The surface that this nanobody covered was mostly a face of β-strands, edged by short loops, on the Nuclear transport factor 2 domain-containing protein from Agaricineae. All structures and outcomes here were computed by a model, and none was measured in the laboratory.

Target sequence: MPTRTRQLTSADIGKAKAWVQEMYRMADSNDVRMVPTFIDDNAVLYLSGSQSLTGRLALERLFQWEYGACARINHIIRDISAGQIYVELWVTYQFKNGLQQSFKYVATWHKSPEDQRASRVDLEGDFSQVFQELTTVAGPPPL

Starting nanobody: DVQLQASGGGSVQAGGSLRLSCVASQNIPENSTRGWYRQVPGSQRERVALIRGDDTNYAGSVEGRFTISRDNAKNSIYLQMNNLKPEDSAVYYCRAFKKEFYWGQGTQVTVSS

Predicted structure:
Amino acid sequence: MPTRTRQLTSADIGKAKAWVQEMYRMADSNDVRMVPTFIDDNAVLYLSGSQSLTGRLALERLFQWEYGACARINHIIRDISAGQIYVELWVTYQFKNGLQQSFKYVATWHKSPEDQRASRVDLEGDFSQVFQELTTVAGPPPL
Amino acid sequence: DVQLQASGGGSVQAGGSLRLSCVASQNIPENSTRGWYRQVPGSQRERVALIRGDDTNYAGSVEGRFTISRDNAKNSIYLQMNNLKPEDSAVYYCRAFKKEFYWGQGTQVTVSS
């Protein structure tokens, strides 16, 4: 019989989906503890346009800044794929100044099935208008 | 706006191979997700394979048989489809994300027993 490449099990796929769902549930509660719960201490976040942010403390500062400017953030998961965890999202930001932004983006979370935390996340989307409004409400980003 | 042109579909017997190509009208950044989807009449389009830089993602039904690749100098992605099965018969669509999702026109793949 021909040799197949290694595949994730159904259990691996189910765990990856549950991990993503719980992570975004906690993020949508504006709970910065999602960072140490789901993200490695030395993880790297890559934003569109080659900007990157390394380390748990830097990411906590970024998310605290984001959460401080928003009345609500709501992620709607459009698709989840196992392997490297690929997530298509619709997100809505409700800023404390009363404005709202919704847009589509893609997040790729680098996490092996046996790890509890991701070592890298790549964000692909146009965050410029959201960063502009966050800056208006909460000052310049801690980047 | 990005325009995508898919090609390479056709008819083949089970066990055969085909290679699909998708050319974009603009340079697509390496960090932008591109991929292949397929649709059987009466069903939703399903993801087949994605590529972003060197990261790839495959539907379980095609893993080990299909390989997605890119040639950024030609603004192109490819899908090498080996060991084709009748259940792989579908219209195949390429898609790119650049602030929004853009779809190519489909190319028909038909696998006979």

Residues are numbered sequentially along each chain, without an antibody numbering scheme. On the target, Y86 and V106 offered nonpolar surface among the acidic D79, E88, D122, E124 and D126 and the basic K104 and R120. The nanobody met this face with all three CDR loops and with framework residues Y37 and R47. The starting design served as the first lead, and each variant was built on the current lead and compared with it.

With L50I/F101D in place, the nanobody was predicted to bind worse. Its L50, in CDR2, had rested against target Y86, and its F101, in CDR3, against target E88 and V106. The variant could not be placed reliably. An aspartate near E88 may have been repelled, but either mutation could have been responsible.

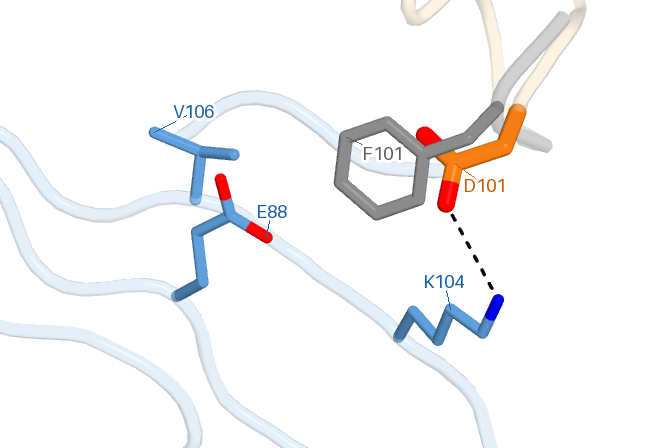
F101D near target E88, K104 and V106, with the old side chain in gray, the new one in orange and target residues in blue. Only one of the repeated predictions is pictured each time, with dashes for its possible hydrogen bonds; the text goes by what most predictions agree on, which may be fewer bonds.

N57R/K99G was predicted to favor binding. In CDR2, N57 had hydrogen-bonded to the backbone of target A82 and Q84; arginine kept the bond to Q84 and also lay against that residue. In CDR3, glycine gave up the salt bridge from K99 to target D126 and only grazed target K104. The credit could not be divided, and both mutations entered the lead.

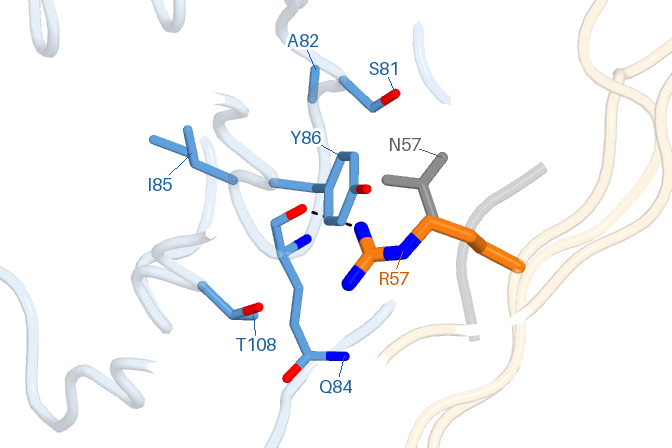
N57R beside target S81, A82, Q84 and Y86.

The E100D/F101R variant looked like a far worse binder in the model. CDR3 residue E100 had formed a salt bridge with target K104, next to the nonpolar contact made by F101. No dependable pose emerged. Trading the ring for a charge was a plausible cause, although the shorter acid at 100 may have contributed.

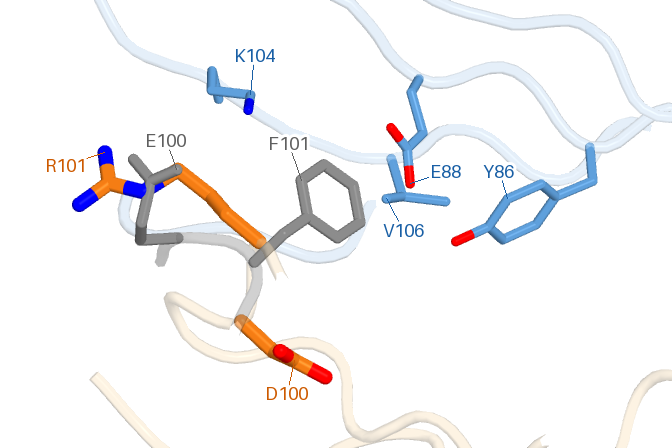
E100D/F101R near target Y86, E88, K104 and V106.

Predicted affinity went up with E100K. The salt bridge to target K104 disappeared, and the new lysine only brushed target D126. The pose also shifted: binder Y37, R57 and R95 gained hydrogen bonds to target E88, A82 and Y86, respectively, while T33, F97 and F101 lost some packing. A positive charge may have suited this largely acidic face, or the new seating may have mattered more. E100K was carried forward.

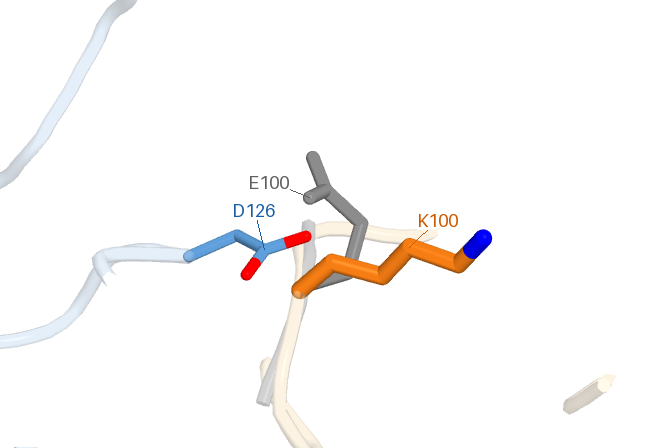
E100K near target D126, with the old binder laid onto the new pose.

Carrying F97Y/F101L, the nanobody was expected to bind far worse. In the shifted pose, CDR3 residue F97 had touched target S48, E124 and G125, and F101 had covered target V106 and E124. The model found no convincing placement for the variant. The added hydroxyl at 97 or the lost ring at 101 could each have spoiled the fit.

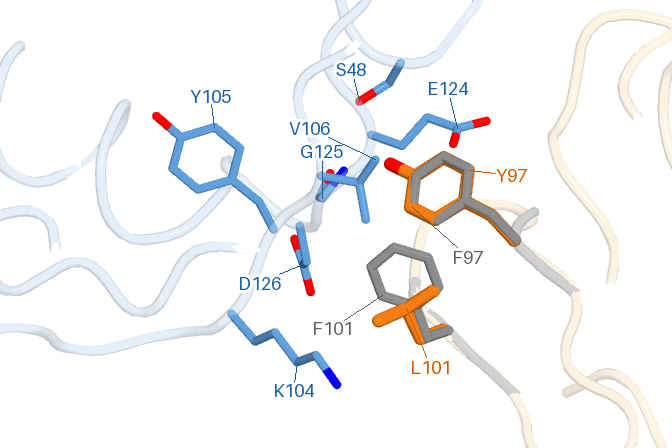
F97Y/F101L near target S48, V106, E124 and G125, with the variant laid onto the earlier pose.

F97Q was strongly unfavorable for predicted binding. A flexible polar side chain replaced the ring that had lain against target S48, E124 and G125, and the pose again became uncertain. This single mutation suggested that the site needed nonpolar bulk, even though its neighbors were polar.

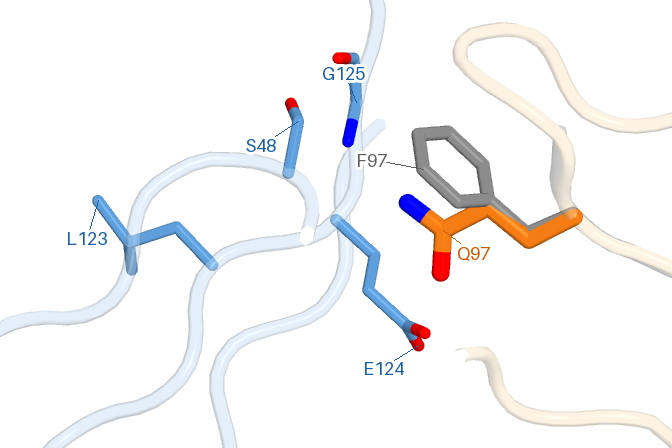
F97Q near target S48, E124 and G125, with the variant laid onto the earlier pose.

The D54H variant looked neither better nor worse than the current lead in the prediction. Neither side chain at this CDR2 position made a persistent contact with the target, which probably explained the indifference. The lead kept D54.

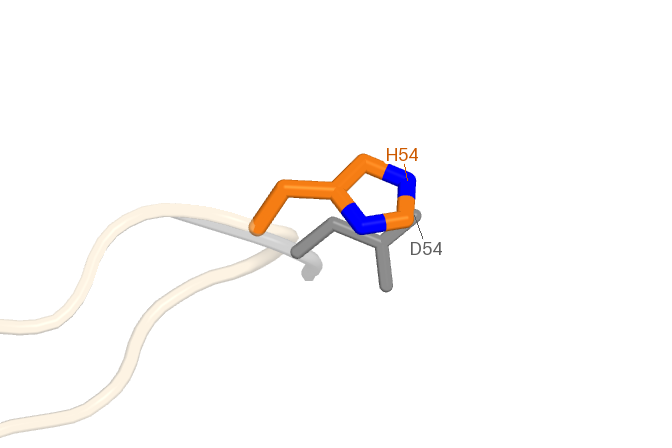
D54H, with no target residue close enough to be drawn.

Predicted affinity rose sharply with R52K/F97I. In CDR2, lysine did what arginine had done, forming a salt bridge with target D122 while sitting near the like-charged R120. Isoleucine at 97 left target S48 and G125 and settled against V106 and E124. Binder G99 gained a backbone-to-backbone hydrogen bond with target D126, and F101 moved off E124 to meet target K104 and Y105, while binder Y37 lost its bond to E88.

The changed contacts suggested a better-seated CDR3, but neither mutation was tested alone. Both were kept in the new lead.

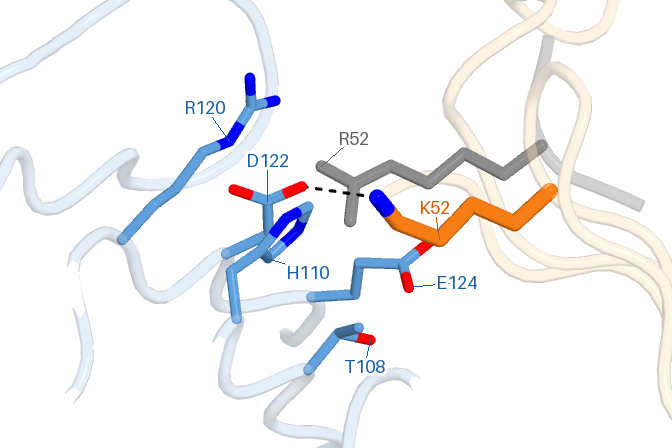
R52K beside target R120, D122 and E124.

With G99S, the nanobody was predicted to bind worse. Serine preserved the backbone hydrogen bond to target D126, so the contacts did not explain the loss. Glycine can adopt backbone angles that strain other residues, and the loop may have relied on that freedom.

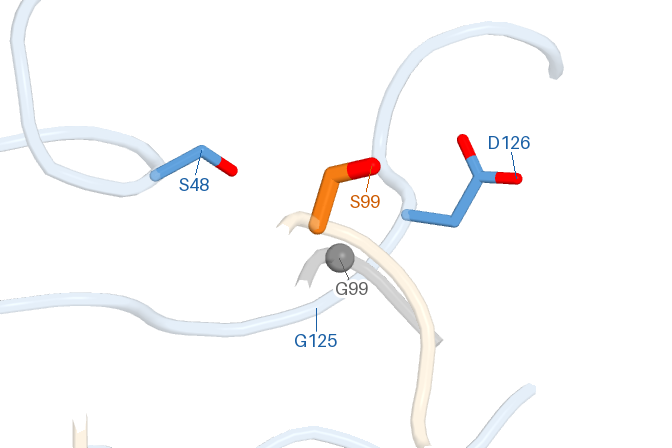
G99S near target S48, G125 and D126.

I97N was computed to be highly unfavorable for binding. Asparagine gained a hydrogen bond to target E124 but lost isoleucine's contact with V106, and binder F101 came away from target K104. Polar groups must shed water to enter an interface, so the new bond probably repaid little of the lost nonpolar packing.

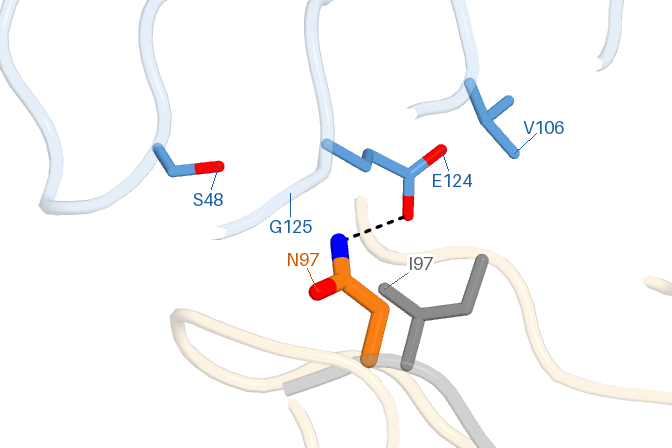
I97N near target V106 and E124.

The T33K variant was modelled as a much poorer binder. In CDR1, T33 had hydrogen-bonded to target E124 through both its backbone and its side chain. Lysine offered a complementary charge, yet no reliable complex was found. Its long side chain may not have fitted where the compact threonine had.

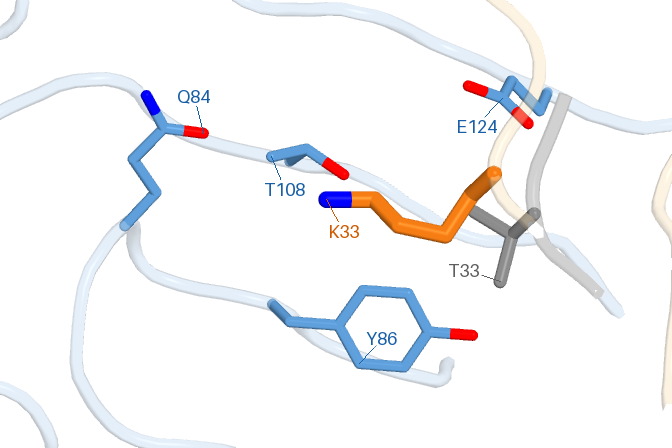
T33K near target Y86, T108 and E124.

Predicted affinity fell steeply with I97T/F101L. Threonine hydrogen-bonded to target E124 but lost V106, and leucine kept only target K104 among the ring's partners, leaving Y105 and V106. New polar contacts from binder Y37 and K52 did not compensate. Both mutations withdrew packing from V106, a likely cause that could not be pinned on either one.

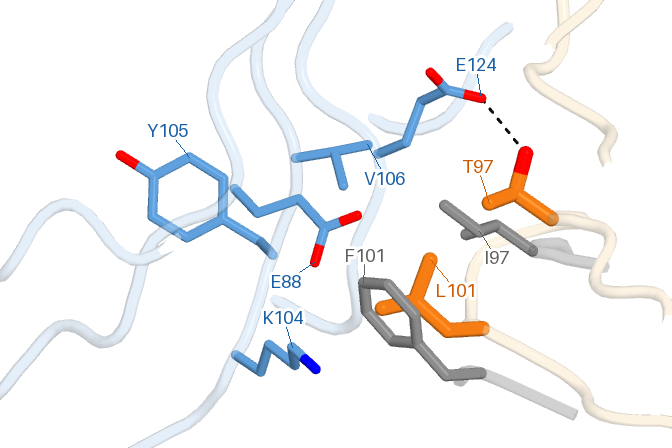
I97T/F101L near target K104, Y105, V106 and E124.

With T33N/L50I in place, binding was expected to be far weaker. Asparagine kept the backbone hydrogen bond to target E124 but lost the one made by threonine's side chain, while isoleucine still touched target Y86. Elsewhere, binder Y37 gained hydrogen bonds and R57 lost one to target S81. The missing bond to E124 was a plausible cause, but L50I had appeared in an earlier setback too and could not be cleared.

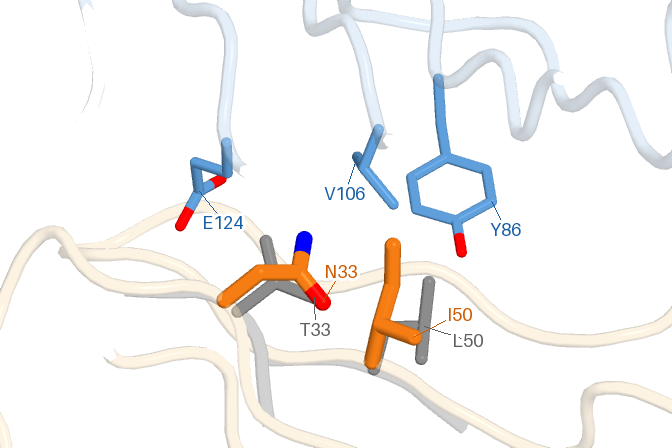
T33N/L50I near target Y86, V106 and E124.

S32P/G99Q was very unfavorable for binding in the model. CDR1 residue S32 had only skimmed target E124, whereas G99 had bonded to the backbone of target D126. The variant had no trustworthy pose. Proline might have distorted the loop beside T33, and glutamine might have restricted CDR3, as serine seemed to.

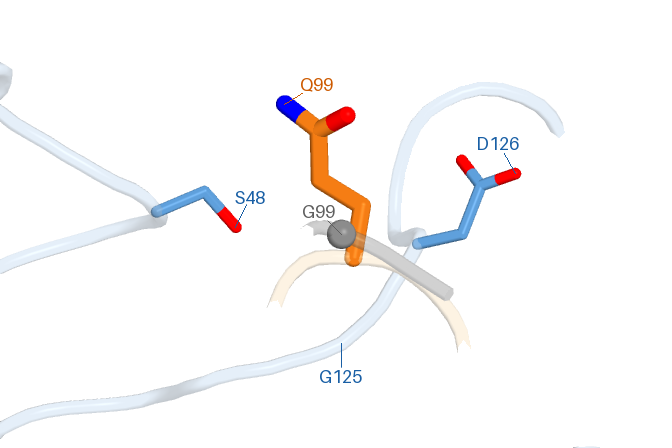
G99Q near target S48, G125 and D126, with the variant laid onto the earlier pose.

The I97V variant looked like a worse binder than the current lead in the prediction. Valine, one carbon smaller, still touched target E124 but no longer reached V106. The penalty was milder than with asparagine, suggesting that both nonpolar character and reach mattered here.

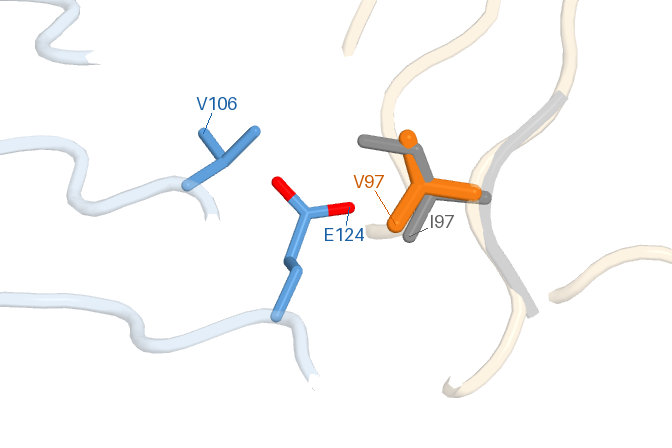
I97V beside target V106 and E124.

Predicted affinity dropped heavily with T33V/R95Y. Valine resembles threonine in shape but lacks a hydroxyl to offer target E124. CDR3 residue R95 had made a salt bridge with target E88 and a hydrogen bond to Y86, despite the nearby positive charge of target K104; tyrosine could not supply that bridge. The pose was unresolved, and either loss might have sufficed.

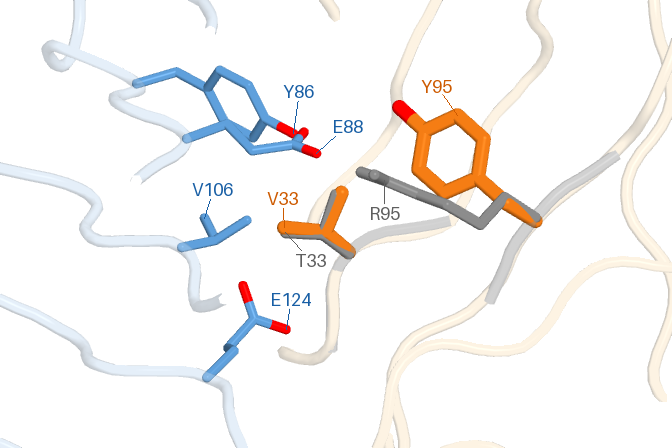
T33V/R95Y near target Y86, E88, V106 and E124, with the variant laid onto the earlier pose.

With R57Y, the nanobody was predicted to bind worse. By now R57 hydrogen-bonded to the backbone of target S81, A82 and Q84 and to the S81 side chain. Tyrosine kept the packing against target S81 and Y86 but none of those bonds, and binder Y37 regaining its bond to E88 did not make up the difference. Arginine's long reach and multiple donors probably suited this stretch of exposed backbone.

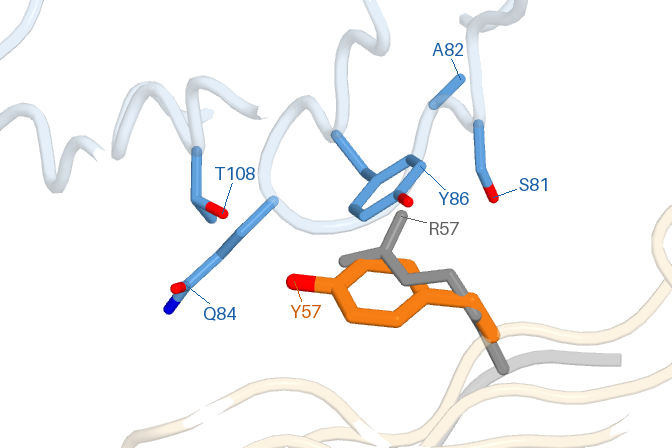
R57Y near target S81, A82, Q84 and Y86.

The best design overall carried R52K/N57R/F97I/K99G/E100K. It had a confidently modelled interface and was predicted to bind far better than the starting nanobody.

Final nanobody: DVQLQASGGGSVQAGGSLRLSCVASQNIPENSTRGWYRQVPGSQRERVALIKGDDTRYAGSVEGRFTISRDNAKNSIYLQMNNLKPEDSAVYYCRAIKGKFYWGQGTQVTVSS

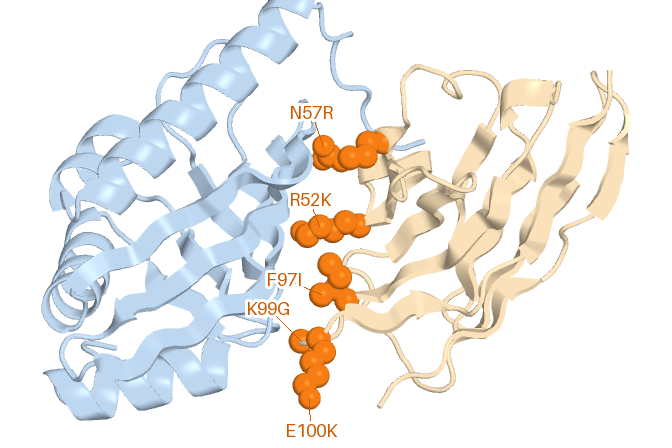
The whole final complex, with the target in pale blue, the binder in pale orange and the side chains that differ from the start as orange spheres.

For this target, the predictions favored nonpolar packing on V106 surrounded by well-placed polar contacts. Binder position 97 did best with a hydrophobic side chain long enough to reach V106, as isoleucine was. Phenylalanine at 101 and leucine at 50 covered target V106 and Y86, respectively; every variant replacing them fared worse, though always with a second mutation present.

Around that core, the favored design had a compact hydrogen-bond donor, threonine, at 33 for target E124, arginine at 57 for the backbone from target S81 to Q84, and glycine at 99 against target D126. Positive side chains at 47, 52 and 95 paired with target D79, D122 and E88, although their individual worth was not isolated. Lysine was preferred to glutamate at 100, and the one change at 54 made little difference.

The predictions argued against polar or shorter side chains at 97, lysine at 33, serine at 99 and tyrosine at 57. Above all, they disfavored giving up packing on target V106, even in exchange for a new hydrogen bond.